A protein surface crowded with aspartates poses a particular problem for a binder: carboxylates are well solvated, and covering them is costly unless new partners replace the water they lose. The site considered here, on a cyclic nucleotide-binding domain-containing protein from Alphaproteobacteria, sets such groups beside a short helical stretch of alanine and leucines. The binder is a nanobody. All structures and binding outcomes described here are computed rather than measured.

The target sequence is: MEQILVAAATLPVSVLGPRAVLVNEGARTGKLYILKSGDLEVVRDGSTVAAIGDPGSVIGDMSALLDLPHSATVRTRNGAEVHVADDADAFLDAHPAAARHIAKLLAARLHKTTALLVDMRRQAKVREDQVMFDKIFALLE

The starting nanobody is: QVQLVESGGALVQPGGSLRLSCAASGFTISGARVRWYRQAPGKEREWVAGMLDIIKSKSYEDSVKGRFTISRDDARNTVYLQMNSLKPEDTAVYYCNVHSSGSYWGQGTQVTVSS

The two are predicted to dock like this:
């Protein structure tokens, strides 16, 4: 069992039927959600842009850490069970392994985004675009 | 004894003003992440305003921007929420949250805006 699911076992579970909203776009509740079972979809502008089906998937990490609004609605497709941390800070303080897991997830996302930026920079053909990418990479270091 | 206590909630008419206080004891708010949330009956808790520990900036929910101001007085170990131009939609229990050595919540203070 993944360490994130072991930590999450101490949390209340919300059981949601089909097409139930877990998080609305724009929400900032300070909560963190961890998928126990079932499937979720990320909806933006009325369209599904991603699916989430792996147990241990984390929803709301950036919103909880930075008080950012959720960029999209997250809802169930066929139903789901979700662990709910009502106070994300308290949950992460109590479970350093979960916090380390989220740090690794965020580092992986940053690495992937940086790799895409490197590819885009290599394809840039005008000096103005190249200067923009140089500034972006200076911020990442 | 660690404690976080909100005060200043009251019944006011639309257009009125209130200042909420959130006094900490047993820990310091200096350098801490501070937030105000509110919760109306039958609704989910919503974030209102915050001061992040790592960015050192104030931020506000769109519906309160320009009307509410978060502030802190580290010498008095107290967080404030100045609420101006109050609307019936602002009616809720207001909660203070401070994250430093732990995550601390007050018991809430009721704000009612009604004519």
């Amino acid at each position: 069992m993944e360490q994130i699911l072991v930590a999450a076992a101490t949390l209340p579970v919300s059981v949601l039927g089909p097409r139930a909203v877990l998080v609305n776009e724009g929400a900032r509740t300070g909560k963190l959600y961890i998928l126990k079972s079932g499937d979720l979809e990320v909806v933006r502008d009325g369209s599904t842009v991603a699916a989430i089906g792996d147990p241990g998937s984390v929803i709301g990490d950036m919103s909880a850490l930075l008080d950012l609004p959720h960029s999209a609605t997250v809802r169930t497709r066929n139903g789901a069970e979700v662990h709910v941390a009502d106070d994300a800070d308290a949950f992460l303080d109590a479970h350093p392994a979960a916090a380390r897991h989220i740090a690794k997830l965020l580092a992986a996302r940053l690495h992937k985004t940086t790799a895409l930026l490197v590819d885009m920079r290599r394809q840039a053909k005008v000096r103005e675009d190249q200067v923009m990418f140089d500034k972006i990479f200076a911020l990442l270091e | 004894q660690v404690q976080l206590v909100e005060s200043g909630g009251a019944l006011v008419q639309p257009g009125g003003s209130l200042r909420l206080s959130c006094a900490a004891s047993g820990f310091t708010i200096s350098g801490a992440r501070v937030r105000w949330y509110r919760q109306a009956p039958g609704k989910e808790r919503e974030w209102v305003a915050g001061m992040l520990d790592i960015i050192k900036s104030k931020s506000y929910e769109d519906s309160v921007k320009g009307r509410f101001t978060i502030s802190r007085d580290d010498a008095r170990n107290t967080v404030y929420l100045q609420m101006n131009s109050l609307k019936p939609e602002d009616t809720a229990v207001y909660y203070c949250n401070v994250h430093s050595s732990g995550s601390y919540w007050g018991q809430g203070t009721q704000v009612t805006v009604s004519s």

Numbering runs sequentially along each chain and follows no antibody scheme. In the starting model, the binder's CDR1 residues Arg33 and Arg35 both form salt bridges with target Asp67 and Asp89. Leu52 in CDR2 rests against target Leu66, while His99 and Ser103 in CDR3 engage the target between Asp87 and Asp93. Framework residues complete the interface. Each step makes substitutions in the working design, meaning the best binder so far.

The predicted affinity conferred by Arg35Asn and His99Arg falls far below that of the starting design. Arg35 supplies its salt bridges and a hydrogen bond to the backbone of target Ala64, and His99 hydrogen-bonds to target Asp89 and Asp93. The variant cannot be placed reliably on the target, suggesting that an arginine in CDR3 does not make up for these interactions.

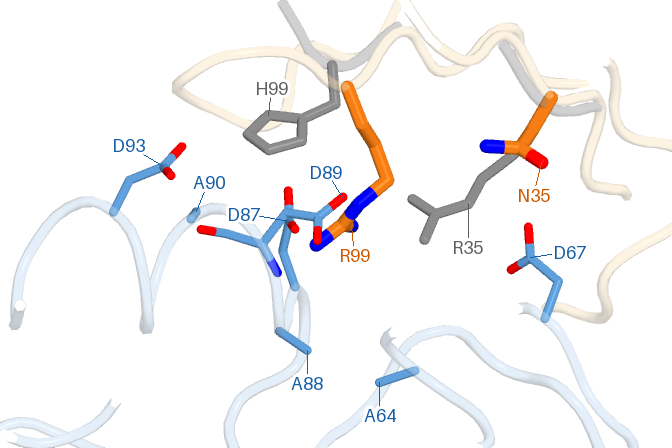
Arg35Asn and His99Arg are overlaid on the earlier pose near target Asp67, Asp89 and Asp93, with old side chains gray, new ones orange and target residues blue. The close-ups each come from a single predicted structure, whose polar contacts are dashed; the discussion ignores those that don't recur across predictions.

Arg35Lys with Ser103Thr is expected to lower affinity sharply, and no dependable binding geometry emerges. Lysine keeps the charge but lacks the broad guanidinium group that can span carboxylates. Threonine adds a methyl where Ser103 hydrogen-bonds to target Asp87 and lies against Ala90. Either substitution, however conservative it looks, could be responsible.

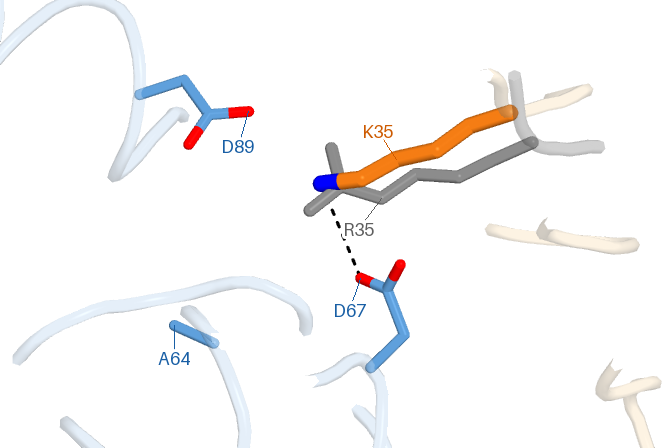
Arg35Lys is shown with target Ala64, Asp67 and Asp89.

Consider His99Glu and Gly102His, both in CDR3. Relative to the working design, predicted affinity is greatly lowered, and the binder's placement is uncertain. Glutamate would bring a negative charge to target Asp89 and Asp93, making repulsion plausible, while histidine adds bulk where Gly102 only grazes Asp93.

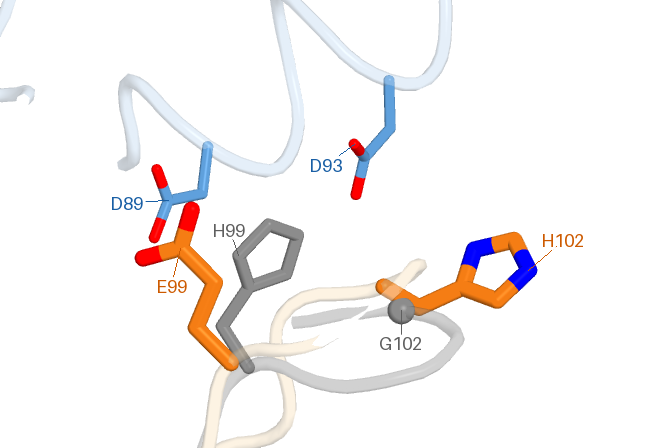
His99Glu and Gly102His are overlaid on the earlier pose beside target Asp89 and Asp93.

The modelled affinity conferred by Ile54Pro and Lys58Thr in CDR2 exceeds that of the working design, and both are carried forward. Ile54 only brushes target Leu66, and neither Lys58 nor the new residues hold a lasting contact, although framework Tyr37 gains packing against target Gly30. Proline may favor a useful loop shape, but the local contacts do not explain the gain.

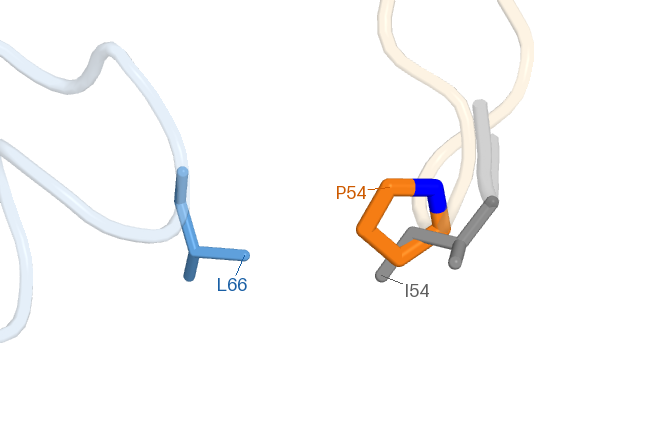
Ile54Pro is shown near target Leu66.

Leu52Trp with Lys56Tyr is expected to leave affinity about the same, so the working design stands. Leu52 now only skims target Leu66 and Asp67, whereas tryptophan settles against Leu65 and Leu66. Position 56, also in CDR2, makes no consistent contact with either side chain. The added nonpolar packing brings no evident net benefit in this pairing.

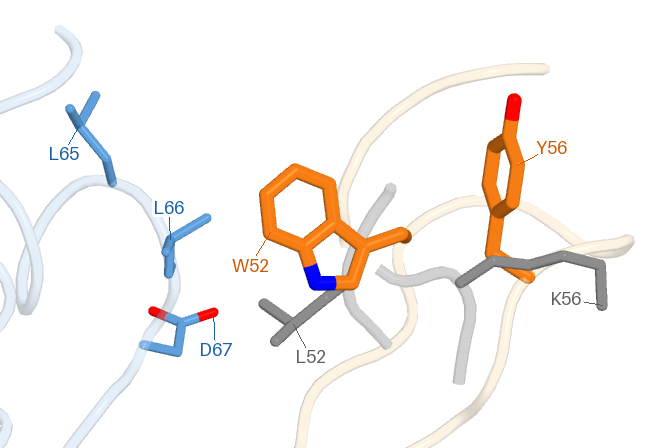
Leu52Trp and Lys56Tyr are shown with target Leu65, Leu66 and Asp67.

Consider Arg33Tyr with Ile55Thr. Computed affinity is much reduced, and the model finds no convincing complex. Besides its salt bridges, Arg33 hydrogen-bonds to the backbone of target Ala64 and Leu65, a combination that neutral tyrosine cannot reproduce. Ile55 in CDR2 has no regular contact, so the lost arginine is the likelier cause.

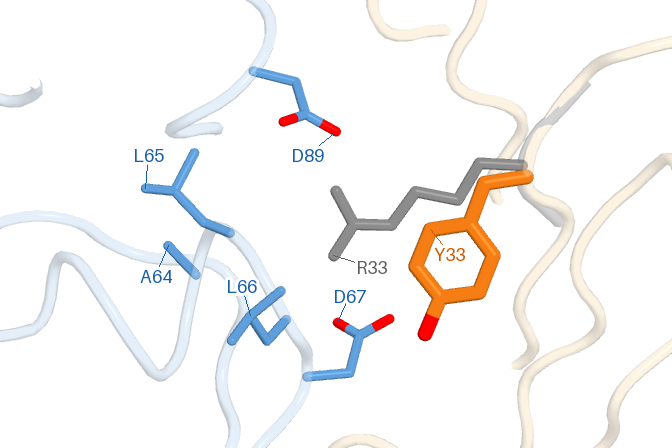
Arg33Tyr is overlaid on the earlier pose near target Ala64, Leu65, Asp67 and Asp89.

The predicted affinity conferred by Arg33Tyr and Arg35Gly trails that of the working design by a wide margin. Together they remove both positive partners of target Asp67 and Asp89. The variant has no reliable bound position, consistent with these charge pairs helping to anchor the nanobody.

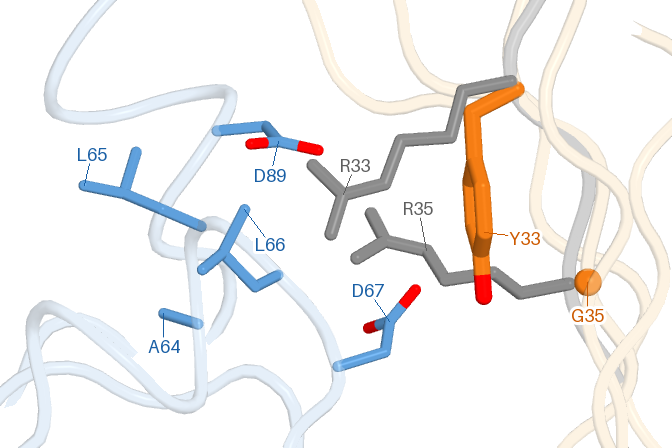
Arg33Tyr and Arg35Gly are overlaid on the earlier pose near target Asp67 and Asp89.

Pro54Ala with Ser103Asp is expected to weaken binding severely, and leaves the complex poorly defined. Aspartate replaces a hydroxyl that hydrogen-bonds to target Asp87 with a carboxylate that probably repels it. Pro54 has no persistent target contact, though losing its backbone restraint could also matter.

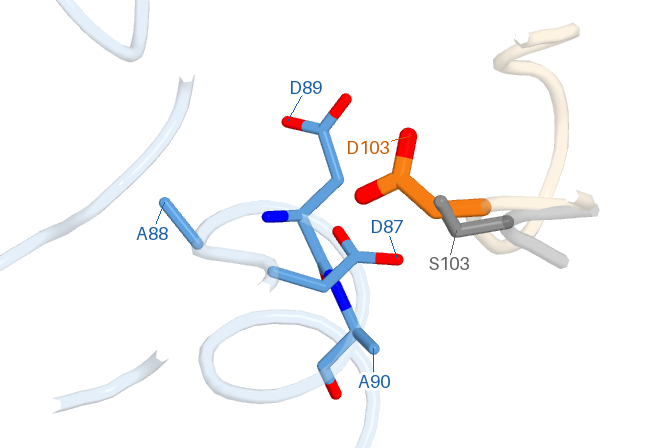
Ser103Asp is overlaid on the earlier pose beside target Asp87, Asp89 and Ala90.

Consider Ile55Leu with His99Tyr. Relative to the working design, predicted affinity is lowered. Leu55 reaches target Leu68, where isoleucine had no stable contact. Tyr99 still lies against target Asp89 and Asp93 but hydrogen-bonds only to Asp93, whereas histidine bonds to both. The larger ring may suit this acidic pair less well, although the two substitutions cannot be separated.

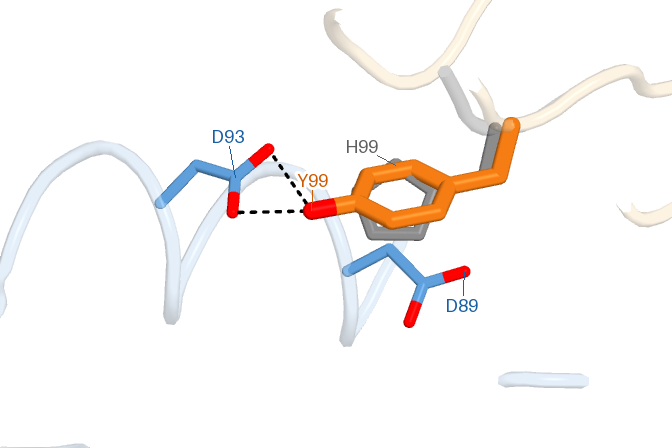
His99Tyr is shown with target Asp89 and Asp93.

The computed affinity conferred by Lys56Tyr and Ser57Gly surpasses that of the working design, and both are kept. Neither original residue holds the target; Tyr56 now just grazes target Leu68, and Gly57 remains unengaged. Binder Arg33 even loses its bonds to target Ala64 and Asp89, and Tyr37 its packing against Gly30, so the contacts do not account for the improvement. Since Lys56Tyr brought no gain alongside Leu52Trp, glycine's backbone freedom may contribute.

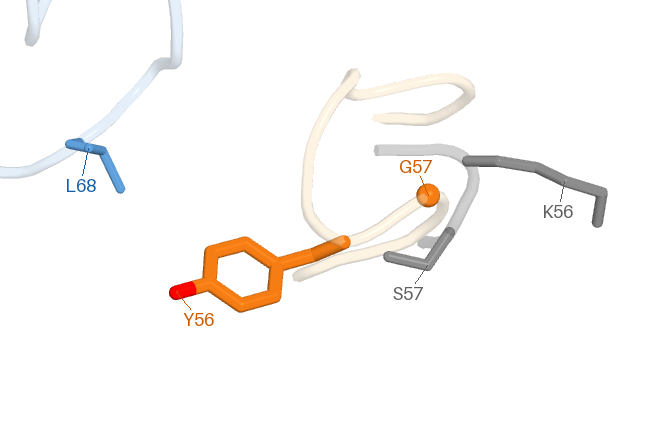
Lys56Tyr and Ser57Gly are shown near target Leu68, with the old binder overlaid on the new pose.

Arg33Ile with Ser103Thr is expected to lower affinity greatly, and yields no trustworthy placement. Isoleucine can maintain neither the salt bridge to target Asp67 nor the side-chain hydrogen bond to the Leu65 backbone. Threonine may also crowd the serine's position by target Asp87 and Ala90, but both of its appearances coincide with the loss of an arginine.

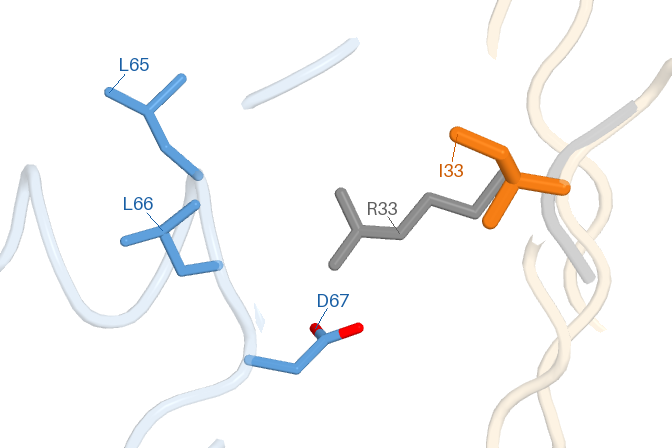
Arg33Ile is overlaid on the earlier pose near target Leu65, Leu66 and Asp67.

Consider Leu52Trp with Asp53Pro in CDR2. Predicted affinity is raised, and this variant becomes the working design. Leu52 has by now no sustained contact, whereas Trp52 lies against target Leu65 and Leu66. Pro53 gives up the aspartate's glancing contact with Leu66. Elsewhere, binder Tyr56 now packs against and hydrogen-bonds to target Asp67, and Arg33 regains its salt bridge to Asp89, while Ile55 loses its packing against Leu66 and His99 its hydrogen bond to Asp89. Tryptophan made the same contacts earlier without a net gain, so the benefit may depend on a reshaped loop or on removing a negative charge near an acidic surface.

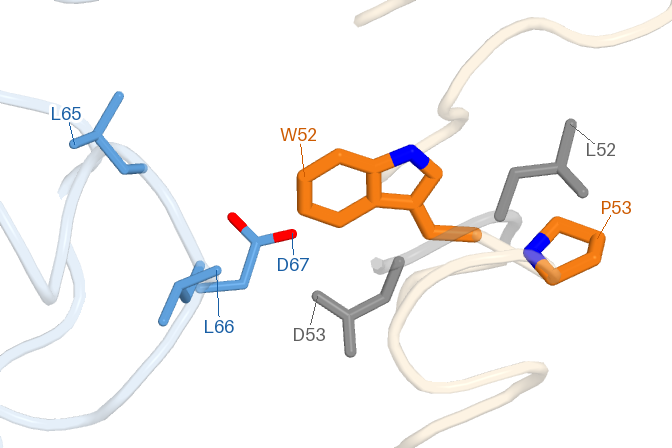
Leu52Trp and Asp53Pro are shown with target Leu65, Leu66 and Asp67.

The modelled affinity conferred by Ile55Leu and Ser103Phe lags far behind that of the working design, with no well-defined complex. Ile55 scarcely meets target Leu66, but Ser103 hydrogen-bonds to Asp87 and fits against Asp89 and Ala90. Phenylalanine lacks the hydroxyl and is probably too large for that space.

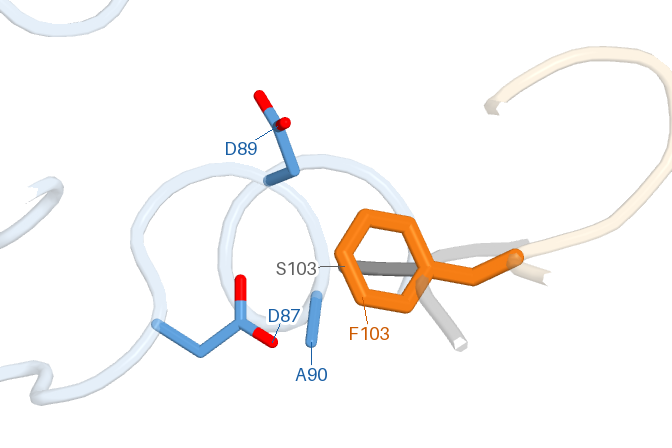
Ser103Phe is shown with target Asp87, Asp89 and Ala90.

Arg33Tyr with Ser103Tyr is expected to reduce affinity steeply, and the bound arrangement is again uncertain. The first substitution removes salt bridges to target Asp67 and Asp89. The second retains a hydroxyl, but on a ring that probably carries it too far to mimic serine's bond to target Asp87.

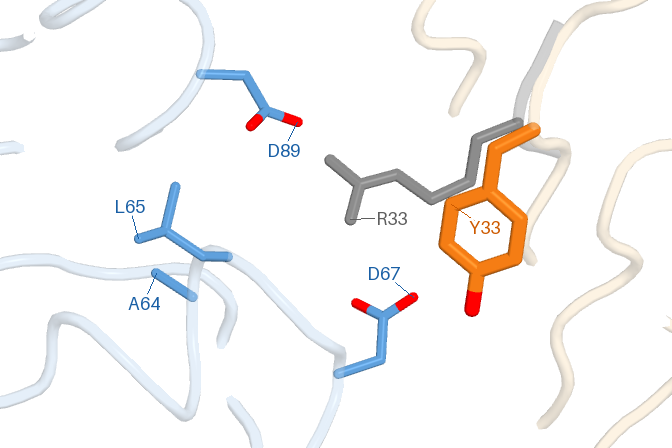
Arg33Tyr is overlaid on the earlier pose beside target Leu65, Asp67 and Asp89.

Consider Arg33Thr with Tyr56Val. Relative to the working design, predicted affinity is far lower. Neither shorter side chain keeps hold of the target, so the arginine's salt bridges and backbone hydrogen bond disappear along with the tyrosine's contacts to target Asp67. Binder Arg35 gains packing against Asp67 and His99 recovers its bond to Asp89, apparently without compensating.

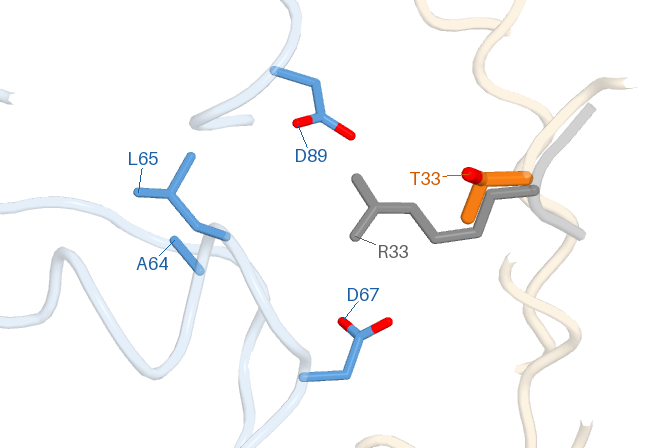
Arg33Thr is shown with target Ala64, Leu65, Asp67 and Asp89.

The best design overall carries Leu52Trp, Asp53Pro, Ile54Pro, Lys56Tyr, Ser57Gly and Lys58Thr, all in CDR2. Its interface is modelled with confidence, and it is predicted to bind far better than the starting nanobody.

Its sequence is: QVQLVESGGALVQPGGSLRLSCAASGFTISGARVRWYRQAPGKEREWVAGMWPPIYGTSYEDSVKGRFTISRDDARNTVYLQMNSLKPEDTAVYYCNVHSSGSYWGQGTQVTVSS

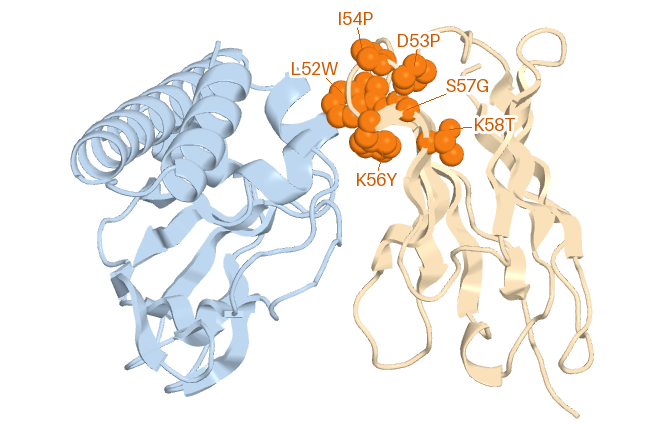
The whole final complex is shown with the target pale blue, the binder pale orange and the substituted side chains as orange spheres.

Against this target, the predictions favor arginines at binder positions 33 and 35 to pair with target Asp67 and Asp89, histidine at 99 against Asp89 and Asp93, and a small hydrogen-bonding serine at 103 beside Asp87. The framework contacts, never varied, also persist: binder Tyr37, Glu44, Arg45 and Trp47 hold the target loop from Arg28 to Lys31, Arg45 pairs with Asp86, and Trp105 bonds to Asp87. In CDR2, the favored combination has tryptophan at 52 over target Leu65 and Leu66, tyrosine at 56 against Asp67, and nearby prolines and glycine that may shape the loop. Because substitutions came in pairs, individual contributions remain inferences, but the predictions argue against replacing either CDR1 arginine, even with lysine at 35, and against acidic or bulkier side chains at 99 and 103.